Interviewer: The target is a DEAD/DEAH box family DNA/RNA helicase from Bacillales, possibly just one domain of it.

Target sequence: MYGYKTKYNTCPIFVTYHKHDEVESSINYGDEFLSSSIFKWYTRSNRTLRSEEVKKIIAAVENDINIHIFVKKDDDEGGDFYYLGEANPDQASVEQTLMQGKDNKEVPVVCMDIILKAPVEQKLYHYIKASI

Starting minibinder sequence: SPLRDYELLGVNLAILLRDPTKKEREAAKQSILKLLNRGDDEFISLVEAIAETFQNEADDLGEDDPYEKRRKRRYKAASKALNEALAEYRRQNQ

Predicted structure:
């Protein structure tokens, strides 16, 4: 389950950590914790550094946009969203890159490190990371 | 605490997305309304943004695949429930 939208002064981001897909080799570049305070995050497909959606997120601090992270452990329809708190983008980490799309064709995406204002509690952090 | 209210929001969002019964849906809406009544302007704006996020997810899903079709329906229903809670909140605070 994915989704994000900047509206007013807020941007909720919803992520499914472990994605269920037998054919998606692109899952290898999915969103992941780099630490309990740093979450590497990828935009939707067909986004570049020039995309208005991406520009808004990159400039969140400058524009007083509060980013909120909600994570499901997996693509289970019955699973809970865990609120990870408020976060800011690390502008130095922003990178235009490629993700494998449909038919093994690469499509442009942007990735960045999202810095949580408070670290994820250790039990929850390890629970989310643990394989299904 | 404010952190607990965000956590409770997440719980009720998950309920709204899992094909709730009419009773479960109404209970989740009432829980979110209580959170809105306790929340500051940022919390209210967040709920508004989440409703739009779920609608945008629904709009991006197709109807060709049964899995996508079911997710589309669920996102639309969850967004509608959030907007109903927001509308009730606004009515109470006029």
């Amino acid at each position: 389950m994915y989704g994000y939208k900047t509206k007013y002064n807020t941007c909720p981001i919803f992520v499914t950590y472990h994605k269920h897909d037998e054919v998606e080799s692109s899952i290898n570049y999915g969103d992941e914790f780099l630490s309990s305070s740093i979450f590497k995050w990828y935009t939707r497909s067909n986004r570049t550094l020039r995309s208005e959606e991406v520009k808004k997120i990159i400039a969140a601090v400058e524009n007083d946009i509060n980013i909120h992270i909600f994570v499901k452990k997996d693509d289970d329809e019955g699973g809970d969203f865990y609120y990870l708190g408020e976060a800011n983008p690390d502008q130095a980490s922003v990178e235009q890159t490629l993700m494998q799309g449909k038919d093994n064709k690469e499509v442009p995406v942007v990735c960045m490190d999202i810095i949580l204002k408070a670290p994820v509690e250790q039990k929850l952090y390890h629970y989310i990371k643990a394989s299904i | 605490s404010p952190l607990r209210d965000y956590e409770l929001l997440g719980v009720n969002l998950a309920i709204l997305l899992r094909d709730p019964t009419k009773k479960e849906r109404e209970a989740a809406k009432q829980s979110i309304l209580k959170l809105l009544n306790r929340g500051d302007d940022e919390f209210i704006s967040l709920v508004e943004a989440i409703a739009e996020t779920f609608q945008n997810e629904a709009d991006d899903l197709g109807e060709d695949d049964p899995y996508e079709k079911r997710r589309k329906r669920r996102y639309k229903a969850a967004s509608k429930a959030l907007n109903e809670a927001l509308a009730e909140y606004r009515r109470q605070n006029q």

Designer: All the structures and binding outcomes here come from a model, and none is a measurement.

Interviewer: The first trial is Y6Q+E52D, in the binder's first and third helices. What happens?

Designer: It is predicted to bind worse, so the start remains the running best. Binder Tyr6 lies against target His68 and Tyr83, while glutamine reaches only Tyr83. Binder Glu52 forms salt bridges with target Lys5 and Lys7, and the shorter aspartate holds neither. Either loss could matter.

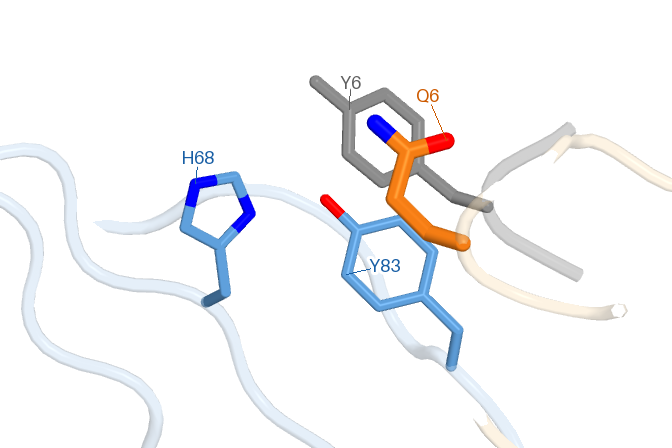
Y6Q beside target His68 and Tyr83, with the old side chain gray, the new one orange and target residues blue. The close-ups each come from a single predicted structure, whose polar contacts are dashed; a bond that most other predictions lack is treated as absent in the text.

Interviewer: What about L13K+Y67G, in the first and fourth helices?

Designer: Computed binding goes down sharply, and both are dropped. Lysine still touches target Phe14, as leucine does, but brings a charge to a nonpolar contact. Glycine gives up binder Tyr67's hydrogen bond to target Asp75 and may loosen the helix. The pair doesn't tell us which costs more.

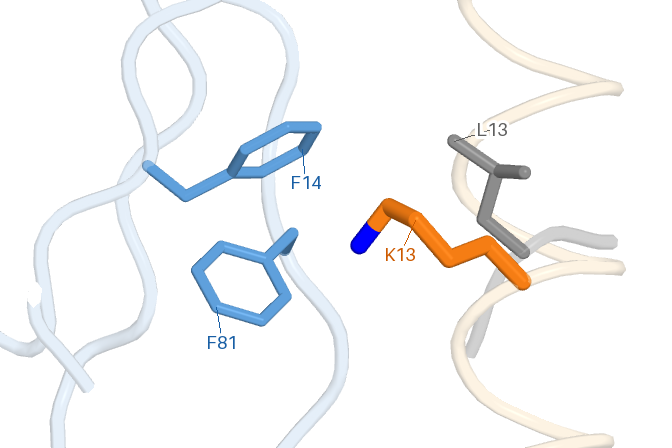
L13K with target Phe14 and Phe81.

Interviewer: And E48D, in the third helix?

Designer: That is expected to be a stronger binder, and it becomes the running best. Binder Glu48 only rests against target Tyr8. Aspartate keeps that contact, adds a hydrogen bond to it, and forms a salt bridge with target Lys7. The shorter side chain seems to place its charge well for this loop.

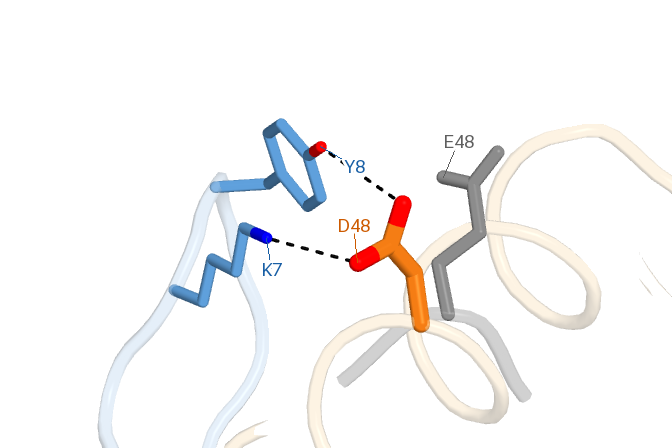
E48D with target Lys7 and Tyr8.

Interviewer: Next is D48E+R90K, which restores the glutamate and alters the fourth helix.

Designer: By the model, it is far less likely to bind, so Asp48 stays. Glutamate loses the salt bridge to target Lys7 and the hydrogen bond to Tyr8. Neither arginine nor lysine at binder position 90 has a steady target contact. The lost bonds may contribute, but I can't assign the whole drop to them.

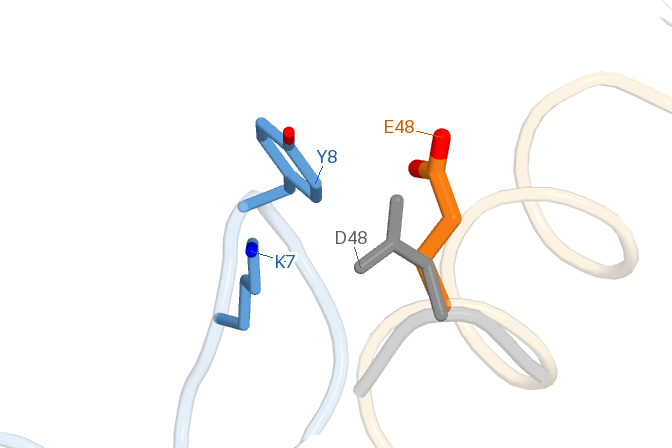
D48E with target Lys7 and Tyr8.

Interviewer: How does L46I fare, in the third helix?

Designer: It is predicted to bind much worse and is discarded. Binder Leu46 sits on target Pro12 and His68. Isoleucine touches both and adds Thr10, so the contacts don't explain the result. Perhaps branching next to the backbone fits this spot, or the helix, less well.

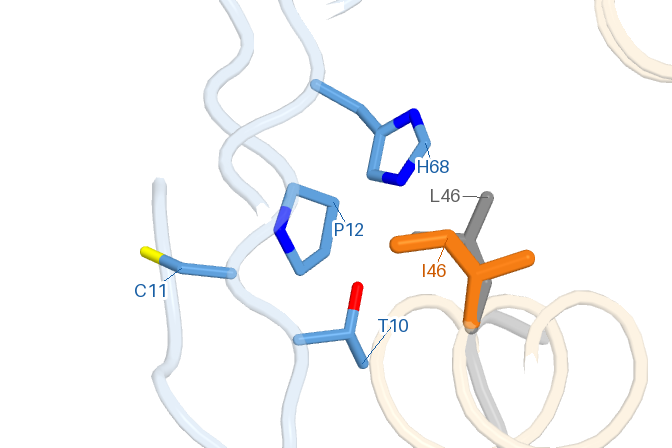
L46I with target Thr10, Cys11, Pro12 and His68.

Interviewer: What does G10R do in the first helix?

Designer: Computed binding goes up, and Arg10 joins Asp48 in the running best. Glycine only grazes target Phe70 and Phe81. Arginine lies against Phe81, Tyr82 and Tyr83 and hydrogen-bonds to the Phe81 backbone, although binder Leu13 loses touch with target Phe14. Its long stem and flat, charged tip plausibly suit an aromatic patch with an available backbone oxygen.

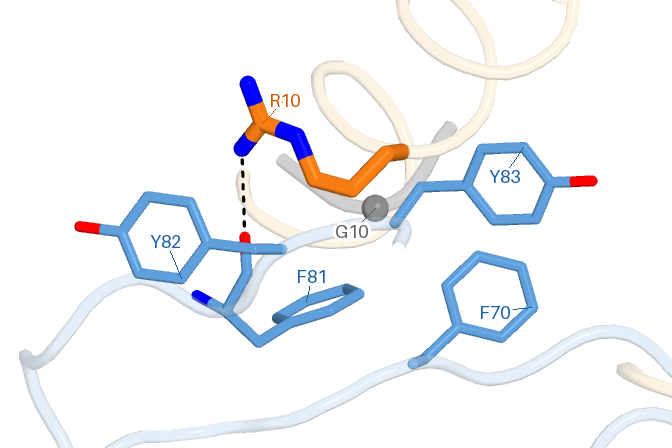
G10R with target Phe70, Phe81, Tyr82 and Tyr83.

Interviewer: Now E52D by itself?

Designer: Predicted binding is about the same, so Glu52 is retained. Glutamate pairs with target Lys5 and Lys7, while aspartate here keeps its salt bridge with Lys7 alone, which apparently suffices. That points toward Y6Q as the problem in the first trial, though the surrounding design has changed since.

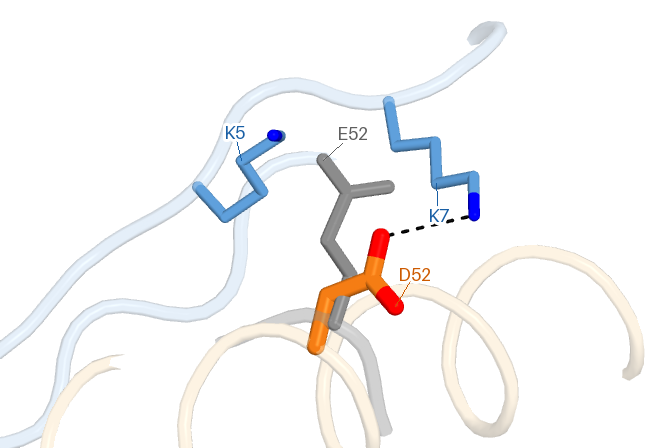
E52D with target Lys5 and Lys7.

Interviewer: Then comes E52T+F54M, both in the third helix.

Designer: This is expected to be a far weaker binder, and neither is kept. Threonine replaces the salt bridges to the target's lysines with a hydrogen bond to Lys7. Binder Phe54 rests on target Phe14, whereas methionine contacts target Met1 instead. A charge pairing and an aromatic contact vanish together, so their effects can't be separated.

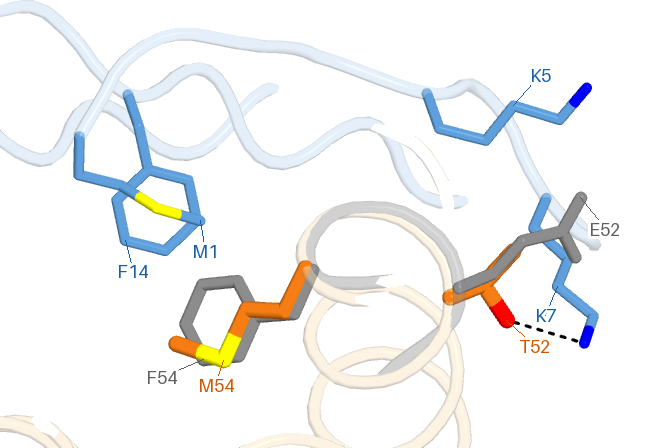
E52T+F54M with target Met1, Lys5, Lys7 and Phe14.

Interviewer: What about L46F+E52L, in the same helix?

Designer: It is much less likely to bind, by the model, and the running best stands. Phenylalanine keeps Leu46's contacts with target Pro12 and His68 and adds Thr10 and Phe70, but binder Ile50 loses Phe70, which may signal crowding. Leucine at 52 touches target Lys5 and Lys7 but cannot pair with their charges. Both could hurt.

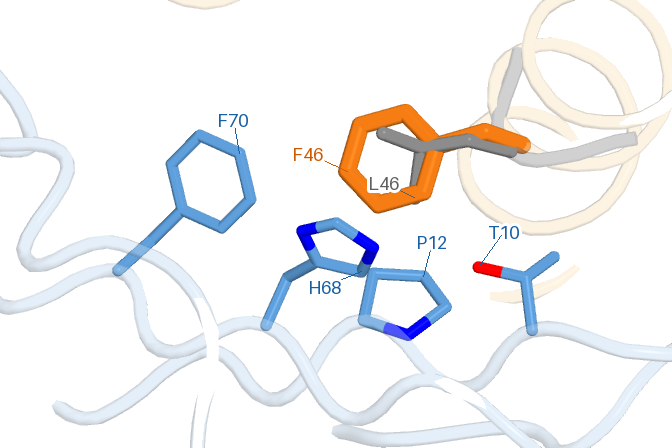
L46F with target Thr10, Pro12, His68 and Phe70.

Interviewer: And L46W alone?

Designer: Computed binding falls steeply, so Leu46 remains. The model can't place this binder with confidence, leaving no new contacts to describe. My inference is that the site over target Pro12 and His68 is particular about shape and accommodates tryptophan poorly.

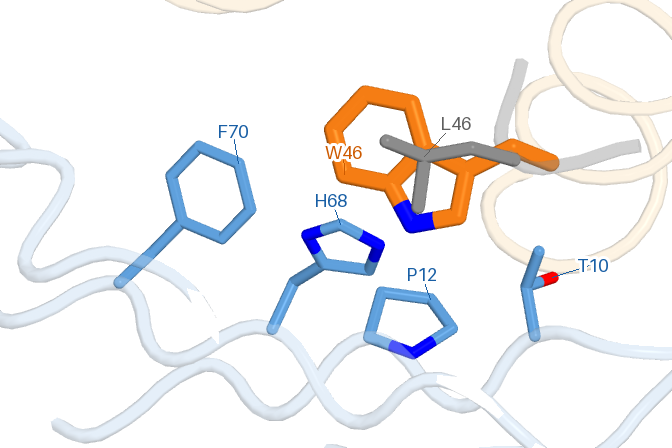
L46W with target Thr10, Pro12, His68 and Phe70.

Interviewer: How does D48E+E57N turn out, both in the third helix?

Designer: The pair is predicted to bind better and becomes the running best, with Arg10 carried along. Binder Glu57 only brushes target Tyr2 and Gly3. Asn57 settles against Tyr2 and makes hydrogen bonds involving the backbones of both residues. Meanwhile, Glu48 gives up aspartate's salt bridge and hydrogen bond and merely touches target Lys7. The contacts suggest asparagine supplies the gain, but no trial isolates it. Evidently Asp48 is not essential.

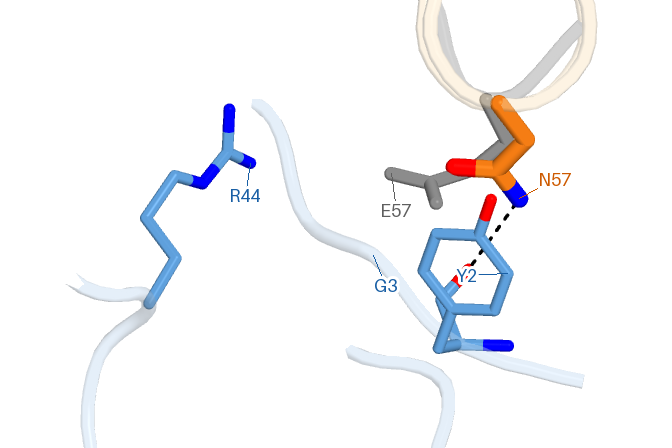
E57N with target Tyr2, Gly3 and Arg44.

Interviewer: Back in the first helix, what does R10A do?

Designer: It gives what is expected to be a weaker binder, so arginine stays. Alanine still touches target Phe70 and Phe81, but loses Tyr82, Tyr83 and the hydrogen bond to the Phe81 backbone. Both glycine and alanine trail arginine, which suggests this position benefits from reach and a hydrogen-bond donor.

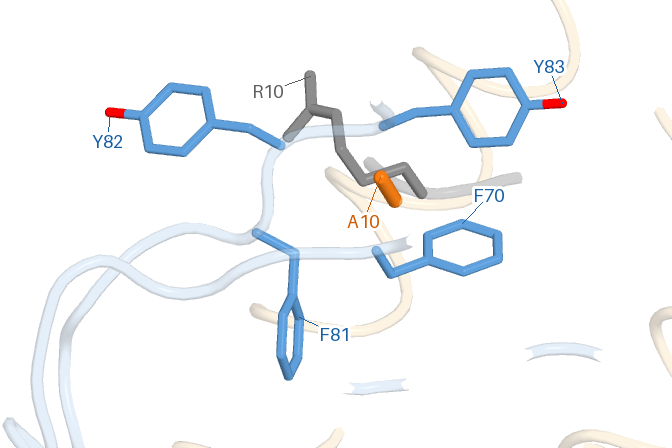
R10A with target Phe70, Phe81, Tyr82 and Tyr83.

Interviewer: Next, L46F+N57I in the third helix?

Designer: Computed binding goes down, and both are set aside. Phenylalanine again extends to target Phe70, while binder Glu42 loses its hydrogen bonds to target Thr10 and His68. Isoleucine at 57 touches target Gly3 and abandons asparagine's bonds with Tyr2. Either mutation could be responsible, though every design that replaces Leu46 has predicted binding below its parent's.

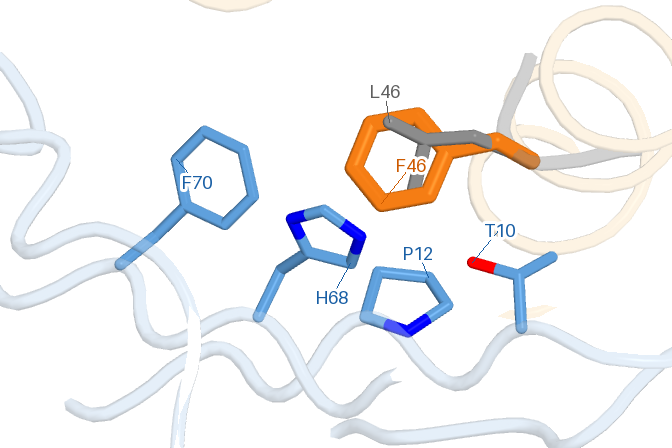
L46F with target Thr10, Pro12, His68 and Phe70.

Interviewer: What about S45Y, also in the third helix?

Designer: It is about as likely to bind, by the model, and is not adopted. Serine skims the target stretch from Lys7 to Thr10, while tyrosine presses against Lys7 and Tyr8. Binder Glu48 gains a salt bridge with Lys7, but binder Asn57's backbone loses its hydrogen bond to target Tyr2. The gains and losses may cancel.

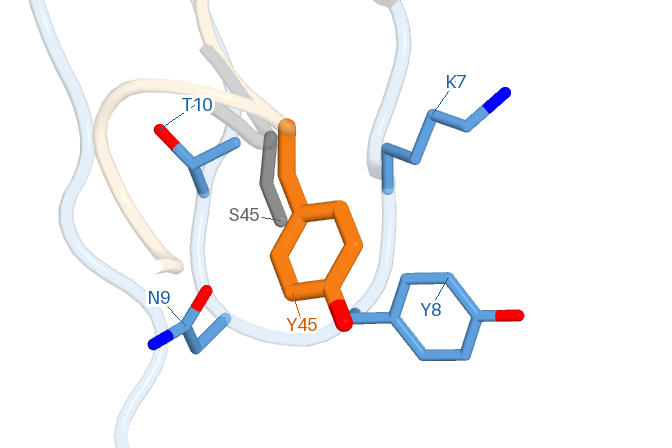
S45Y with target Lys7, Tyr8, Asn9 and Thr10.

Interviewer: And L61Q+R71F, in a loop and the fourth helix?

Designer: Computed binding is essentially unchanged, as is the running best. Leucine and glutamine at 61 both make only glancing contact with target Tyr2. Binder Arg71 hardly reaches target Met1 and Tyr2, whereas phenylalanine lies against Tyr2. Binder Asn57's backbone hydrogen bond disappears again, so the added ring may just trade one contact for another.

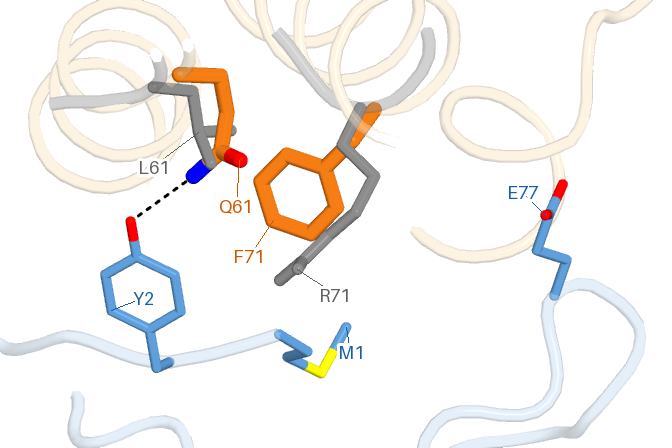
L61Q+R71F with target Met1, Tyr2 and Glu77.

Interviewer: What happens with F54H+R70E, in the third and fourth helices?

Designer: That design is predicted to bind far worse and is not kept. Histidine still meets target Phe14, but is smaller and more polar than phenylalanine. Glutamate at 70 removes arginine's salt bridge with target Glu77 and puts a like charge in its place. Both are plausible costs, and this trial can't apportion them.

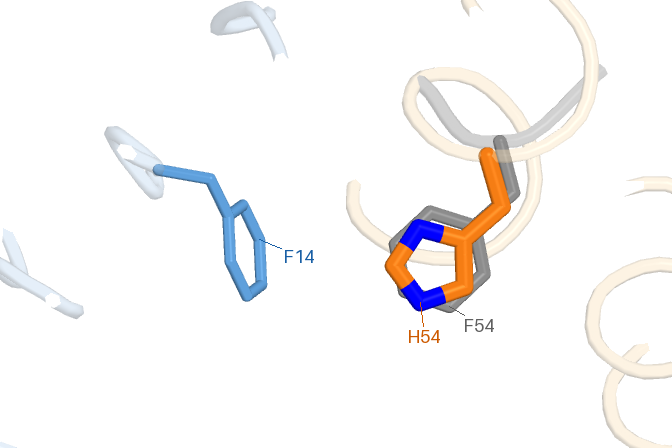
F54H with target Phe14.

Interviewer: Which design is best overall?

Designer: The one from the eleventh trial. It differs from the start by G10R+E57N, since position 48 has returned to glutamate. It is predicted to bind far better than the start, and the model is confident of its interface.

Final sequence: SPLRDYELLRVNLAILLRDPTKKEREAAKQSILKLLNRGDDEFISLVEAIAETFQNNADDLGEDDPYEKRRKRRYKAASKALNEALAEYRRQNQ

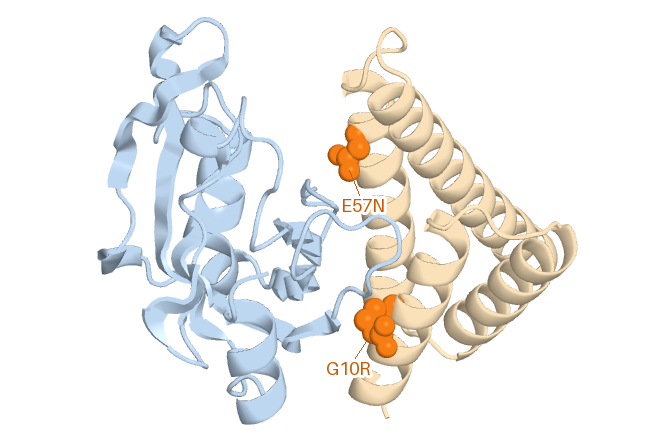
The final complex, with the target pale blue, the binder pale orange and side chains that differ from the start as orange spheres.

Interviewer: So what does this target want from a binder?

Designer: The predictions favor a nonpolar center on the target's strands. Binder Leu46, Ile50 and Phe54 cover target Pro12, Phe14 and His68, with leucine the preferred shape at 46. Alongside, binder Arg10 spans target Phe70 and Phe81 through Tyr83, bonding to the backbone, and binder Tyr6 covers His68 and Tyr83. These two single-position preferences, leucine at 46 and arginine at 10, have the clearest support.

Around that center, the predictions favor matching polar groups: an acid at binder position 52 for target Lys5 and Lys7, asparagine at 57 for target Tyr2, and arginine at 70 for target Glu77. Those preferences, like the ones for Tyr6 and Phe54, rest on paired mutations and are less certain. Position 48 can take either acid, depending on the rest of the design.

They disfavor isoleucine or large rings at 46, tiny side chains at 10, and combinations that remove the charge at 52, reverse it at 70 or replace Phe54. Extra aromatic contact at the rim, from 45 or 71, brings no predicted gain in the designs tried.